# Side-chain choices in a minibinder for a bacterial dissimilatory sulphite reductase D domain-containing protein

Target sequence: MAVTPDEVADAMYEMVKEYQGKKKFKAGDLTKAMIQKYGEGEVDKKLCKTAIRTLMDSGRCVYTYFGGSFIELPPEEGVER

Starting minibinder: GPGEPPRKIVVIGDENDPDPFLLAMYRRKGGTLRLRLIDSFDRSLYQRVRNPDDETVYVLKEDQ

Predicted complex (target, then binder):
């Protein structure tokens, strides 16, 4: 069974959630981690880009910009909209 | 407002990547930045600058 962008997005989300408040991730960090997790034959940069875009479009994650671009959980009070 | 070009574009990833992430930063009506991933942008409207975090940044030219 092939790994889907939605499956990768879920895995990325859990990684961001686990390290919230401890470590910030760039898109490249998440991409590298997913390729290592699933294997280069199953997951590549294009699939990870789709997964990240899914996270952004759904509002599950946001980009923040503080001397660099990072992917984080949305702030609890400014939840969105 | 709508149709206003983004104030800043951050290229996320290797500059040699044929399909990089582009993070567009728009000014909201109240001056707060709005962040969006985009597919492309008109480079002629921007000047290239280097960020401390080694990301390439394009900043909207003043006379836009």
């Amino acid at each position: 069974m092939a790994v889907t962008p939605d499956e990768v997005a879920d895995a990325m989300y859990e990684m961001v959630k686990e390290y919230q408040g401890k470590k910030k991730f760039k898109a490249g960090d998440l991409t590298k981690a997913m390729i290592q997790k699933y294997g280069e034959g199953e997951v590549d940069k294009k699939l990870c880009k789709t997964a990240i875009r899914t996270l952004m479009d759904s509002g599950r994650c946001v980009y923040t910009y503080f001397g660099g671009s990072f992917i984080e959980l949305p702030p609890e009070e400014g939840v969105e909209r | 407002g709508p149709g206003e070009p983004p104030r800043k574009i951050v290229v996320i990833g290797d500059e040699n990547d044929p399909d990089p992430f582009l993070l567009a930063m728009y000014r909201r009506k109240g001056g707060t930045l709005r962040l969006r991933l985009i597919d492309s942008f008109d480079r002629s409207l921007y000047q290239r600058v280097r960020n401390p975090d080694d990301e390439t940044v394009y900043v909207l030219k003043e006379d836009q």

All structures and binding effects here are computed, and confirming them would take experiments.

## The central strand and its flanking charges

The first variant changes binder Asp19 to Tyr, Leu35 to Met, Asp39 to Tyr and Asp53 to Ser, and predicted binding is reduced. In the start, these aspartates form salt bridges with target Lys49, Arg53 and Lys26 respectively, while Leu35 lies against target Tyr63 and Thr64. The variant has no reliable pose, but lost charge pairing is a plausible cause. The start remains the working design.

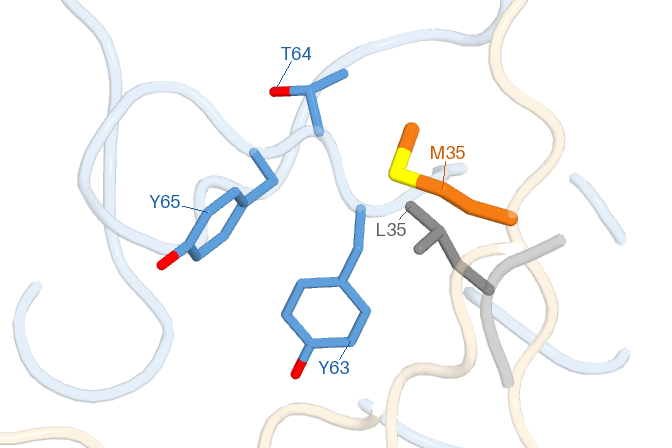
Binder Leu35 to Met beside target Tyr63, Thr64 and Tyr65, with the old side chain gray, the new one orange and the target blue. Dashes in these pictures mark polar contacts in a single prediction; the discussion ignores those that don't recur across predictions.

Changing only binder Glu55 to Ser is predicted to be harmful. The glutamate pairs with target Lys26 and hydrogen-bonds to the backbone and side chain of target Ser69. Serine is uncharged and probably too short to substitute, though its placement is uncertain.

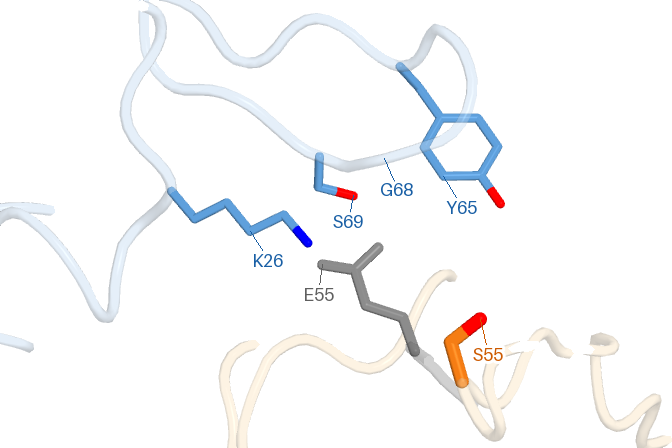
Binder Glu55 to Ser near target Lys26, Gly68 and Ser69.

With binder Leu35 to His, Leu37 to Pro, Ile38 to Thr and Asp39 to Thr, the modelled interface deteriorates. Both leucines normally touch target Tyr63, and Leu37 also meets target Arg53 and Met56. No dependable complex emerges; histidine may be too polar here, and proline may distort the strand by removing a backbone NH.

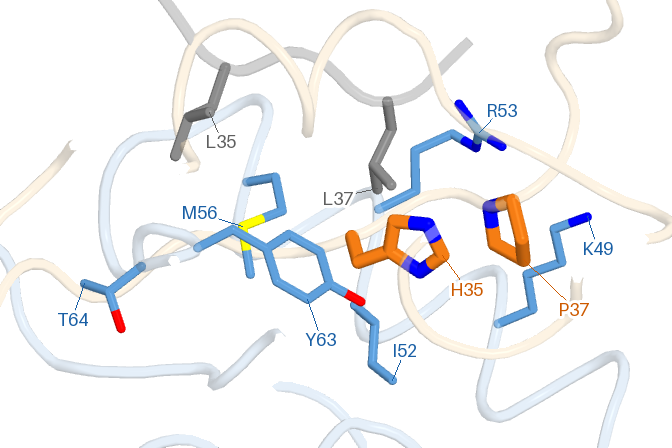
Binder Leu35 to His and Leu37 to Pro, overlaid on the earlier pose, near target Arg53, Met56 and Tyr63.

A variant combining binder Ile12 to Leu, Leu23 to Ala, Asp39 to Leu and Val57 to Leu is predicted to bind worse. Ile12 and Leu23 help surround target Tyr63, so a small alanine could leave a gap. The new contacts are unresolved, and any of the changes could contribute.

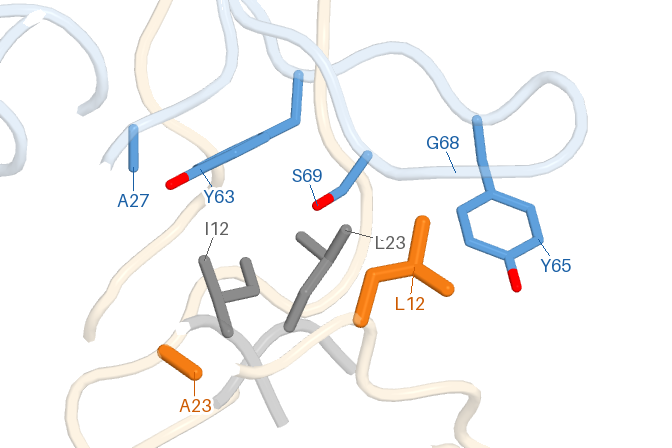
Binder Ile12 to Leu and Leu23 to Ala, superimposed on the earlier pose, around target Tyr63.

Predicted binding is reduced by binder Pro20 to Trp, Leu23 to Phe, Leu37 to Ala and Asp53 to Leu. The set removes a charge partner of target Lys26 and shortens the side chain covering target Met56. Either loss might matter, but the variant cannot be placed reliably.

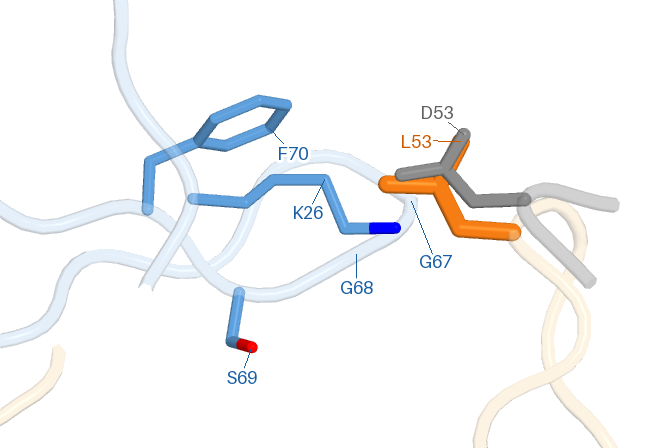
Binder Asp53 to Leu beside target Lys26, Gly67 and Gly68.

## The helix-facing loop

The next variant takes binder Phe21 to Met, Arg28 to Ala, Gly30 to Asp and Arg34 to Phe, and predicted binding is improved. Of these positions, only 21 steadily touches the target, meeting its Lys49 and Ile52 both before and after. Flexible methionine may fit that helix more comfortably than a rigid ring, but the contacts do not explain the gain or single out a change. This becomes the working design.

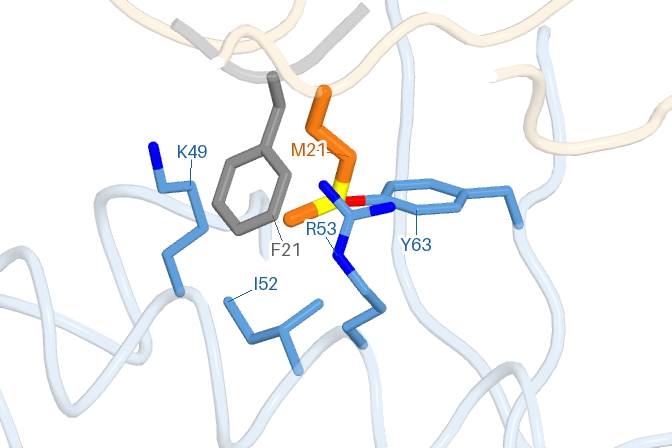
Binder Phe21 to Met against target Lys49, Ile52 and Arg53.

On that background, binder Ile12 to Leu, Asp19 to Asn, Asp39 to Gln and Glu55 to Asp greatly reduce predicted binding. In the working design, Asp19 has a backbone hydrogen bond with target Lys49, which asparagine could in principle keep, and Asp39 has no lasting contact. Shortening Glu55 may break its bonds to target Ser69, although there is no trustworthy pose to check.

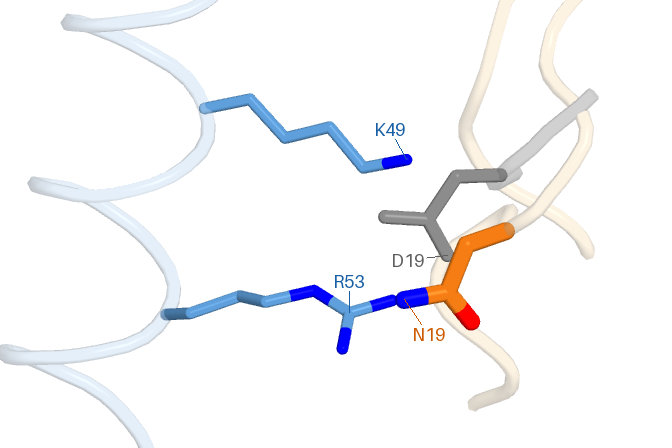
Binder Asp19 to Asn near target Lys49 and Arg53.

The modelled interface deteriorates sharply with binder Asp19 to Ile, Met21 to Gly, Leu37 to Phe and Asp39 to Glu. Glycine has no side chain to cover target Lys49 and Ile52, and phenylalanine may crowd target Met56 and Tyr63. Both explanations rest on the old contacts, since the new arrangement is uncertain.

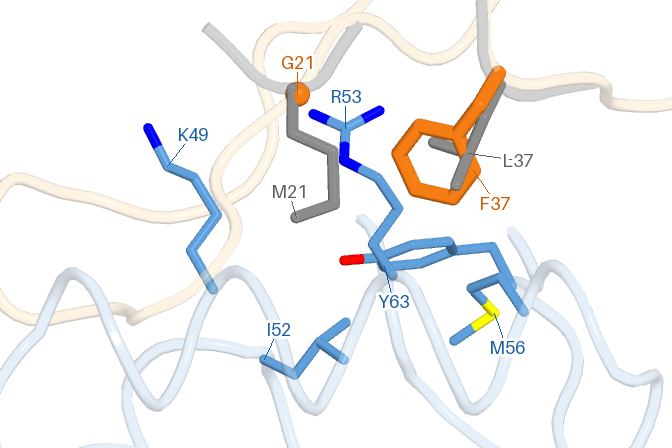
Binder Leu37 to Phe and Met21 to Gly, overlaid on the earlier pose, near target Ile52, Met56 and Tyr63.

## Around the target's tyrosines

Together, binder Val10 to Tyr, Leu23 to Tyr, Met25 to Lys and Glu55 to Gln are predicted to be very harmful. Val10 and Met25 provide a nonpolar bed for target Tyr65, as Leu23 does for target Tyr63. Bulky rings and a new charge could disrupt that surface, though no clear binding mode is found.

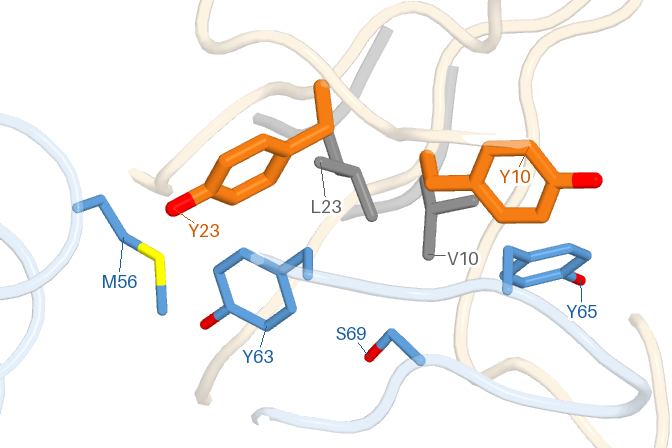
Binder Leu23 to Tyr and Val10 to Tyr, laid onto the earlier pose, beside target Tyr63 and Tyr65.

Binder Ile12 to Asp, on its own, improves predicted binding. Aspartate still rests against target Tyr63 and adds a hydrogen bond to it, suggesting that this spot suits a partner for the tyrosine hydroxyl. Binder Leu35 also gains backbone pairing with that tyrosine, and binder Pro20 a backbone hydrogen bond to target Arg53. In exchange, binder Leu37 loses touch with target Tyr63, and binder Asp54 with target Lys26. Asp12 joins the working design.

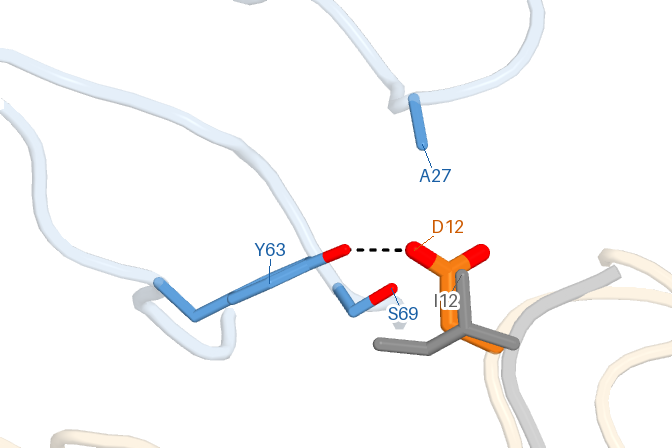
Binder Ile12 to Asp near target Ala27, Tyr63 and Ser69.

A variant with binder Met25 to His, Phe34 to Glu, Asn51 to Phe and Glu55 to Asp is predicted to bind much worse. Its pose is unresolved, but it may disturb both the packing around target Tyr65 and the hydrogen bonds to target Ser69. Aspartate keeps glutamate's charge with less reach.

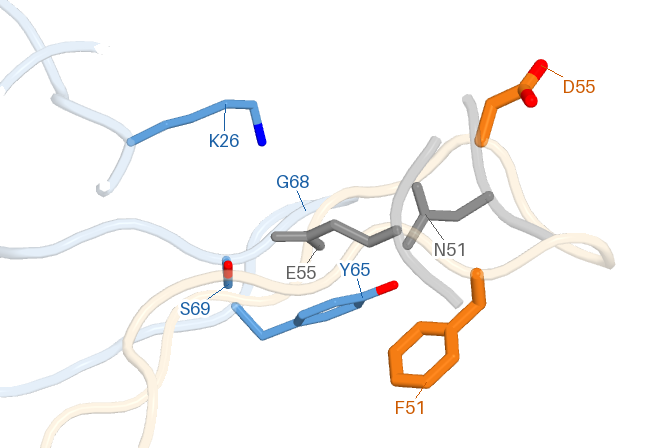
Binder Glu55 to Asp and Asn51 to Phe, overlaid on the earlier pose, near target Lys26, Tyr65 and Ser69.

Changing binder Phe34 to Arg and Asp54 to Gly improves the modelled interface greatly. Phenylalanine only grazes target Tyr63, whereas arginine, the starting residue here, lies against target Val62 and Pro75. Position 54 has no steady contact either way, but glycine may let the nearby backbone settle. Binder Leu33 gains backbone pairing with target Tyr65, binder Asn51 hydrogen-bonds to the same residue, and binder Pro52 meets target Gly67. Both changes enter the working design, and their effects cannot be separated.

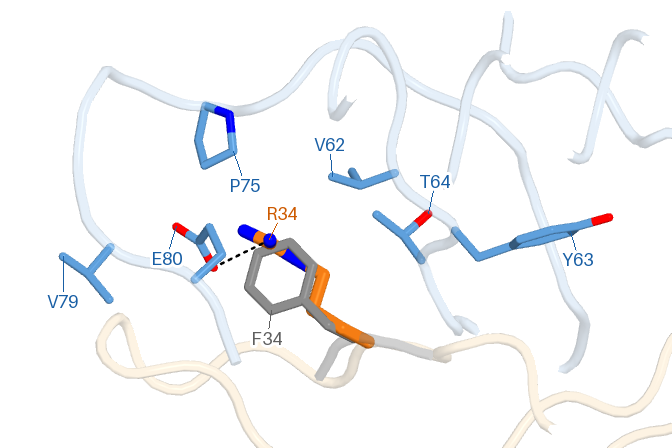
Binder Phe34 to Arg beside target Val62, Tyr63 and Pro75.

## The polar rim and neighbouring packing

Binder Glu55 to Lys alone reduces predicted binding severely. The salt bridge to target Lys26 and the hydrogen bonds to target Ser69 disappear, leaving like charges close together. Binder Asp53 also loses its bridge to that lysine, consistent with repulsion unsettling this edge.

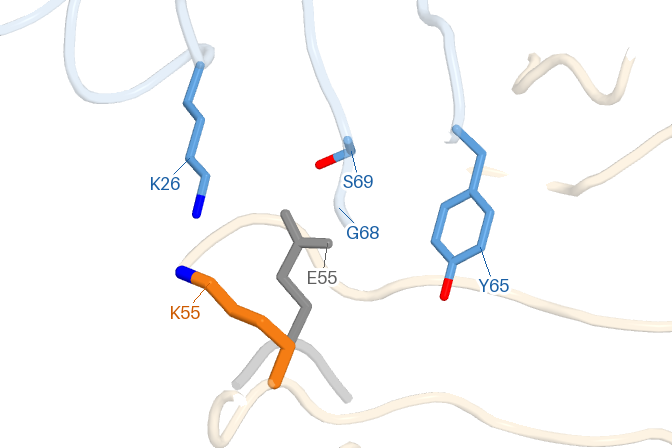
Binder Glu55 to Lys near target Lys26, Gly68 and Ser69.

With binder Val10 to Leu and Met21 to Trp, the design is predicted to bind far worse. Leucine keeps the contact with target Tyr65. Tryptophan still meets target Lys49 and Ile52, but trades target Arg53 and Tyr63 for Ala27. The binder shifts, and its Asp17 and Asp19 turn to target Lys45, giving up salt bridges to target Lys49 and Arg53. The large ring may be displacing the loop, though it is not tested alone.

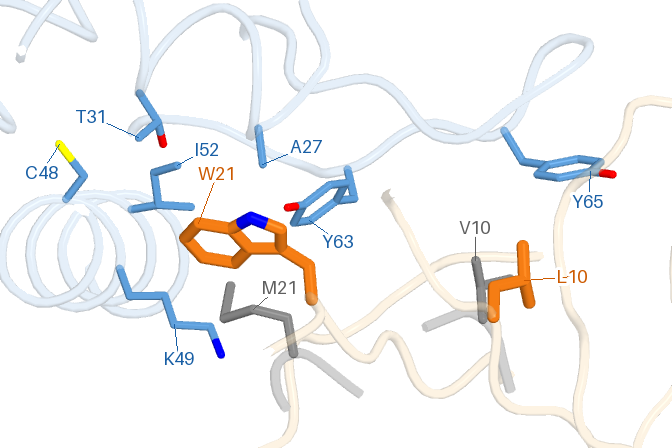
Binder Met21 to Trp and Val10 to Leu among target Ala27, Lys49, Ile52 and Tyr65.

Predicted binding falls steeply with binder Asp30 to Gln, Arg36 to Glu, Asn51 to Asp and Glu55 to Thr. Threonine probably cannot span target Lys26 and Ser69, and aspartate may alter the hydrogen bond to target Tyr65. Without a settled pose, this remains inference.

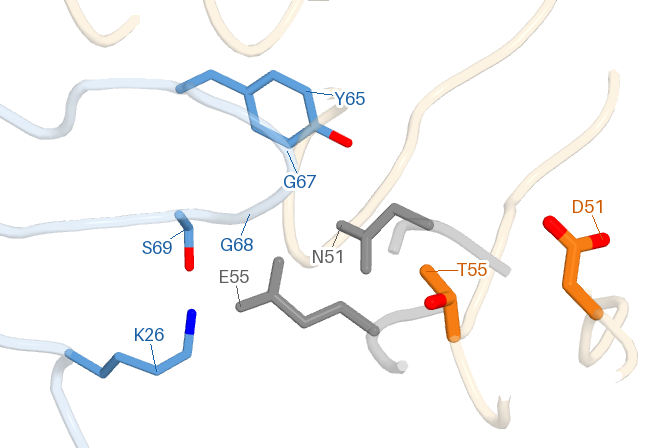
Binder Glu55 to Thr and Asn51 to Asp, superimposed on the earlier pose, near target Lys26, Tyr65 and Ser69.

Pairing binder Asp12 to Leu with Leu23 to Phe is predicted to be strongly harmful. Both new side chains touch target Tyr63, but the hydrogen bond from position 12 is gone. Binder Met21 also leaves that ring, and binder Asp19 and Pro20 release target Arg53. Extra hydrophobic bulk apparently does not compensate.

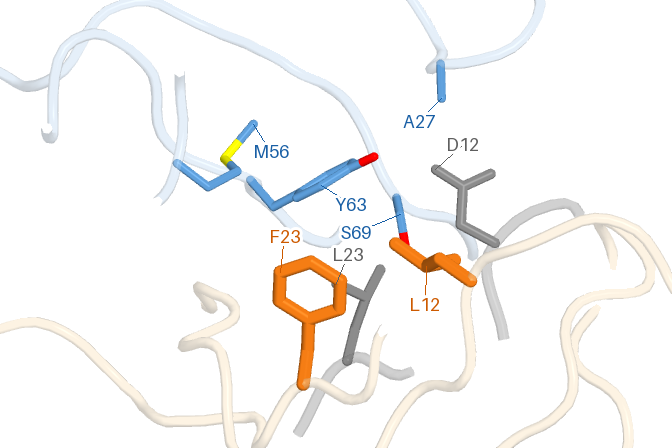
Binder Asp12 to Leu and Leu23 to Phe around target Met56, Tyr63 and Ser69.

## The whole interface

The best design carries Ile12 to Asp, Phe21 to Met, Arg28 to Ala, Gly30 to Asp and Asp54 to Gly, and is predicted to bind far better than the start.

Its sequence: GPGEPPRKIVVDGDENDPDPMLLAMYRAKDGTLRLRLIDSFDRSLYQRVRNPDGETVYVLKEDQ

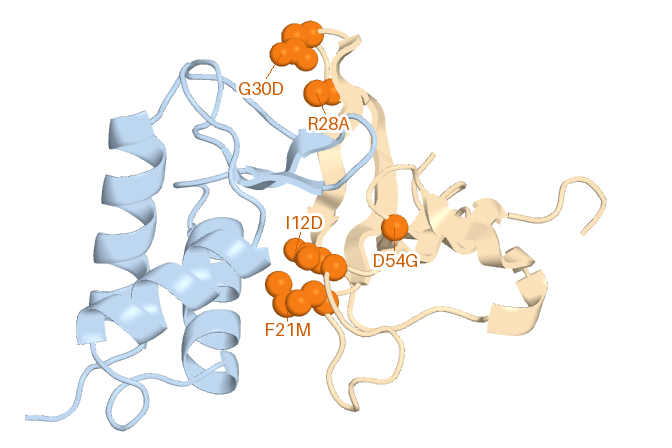
The final complex, with the target pale blue, the binder pale orange and side chains that differ from the start as orange spheres.

The predictions favor a binder whose Leu33 and Leu35 pair through their backbones with target Tyr65 and Tyr63. Moderately sized nonpolar side chains at binder positions 10, 23, 25 and 35 surround those tyrosines, while binder Asp12 and Asn51 supply hydrogen bonds. Binder Arg34 and Gly54 are favored as a pair.

Along the target helix, the preferred binder packs with Met21 and Leu37, and offers Asp17 and Asp19 to target Lys49 and Arg53. At target Lys26 it presents Asp53 and Glu55, with the glutamate also reaching target Ser69.

The clearest evidence, from single changes, supports aspartate at binder position 12 and glutamate at 55, where a short neutral or positive side chain is disfavored. Combined changes argue more tentatively against stripping the binder's interface acids, adding large rings at positions 10, 21 or 23, and replacing its Leu37 with alanine, proline or phenylalanine.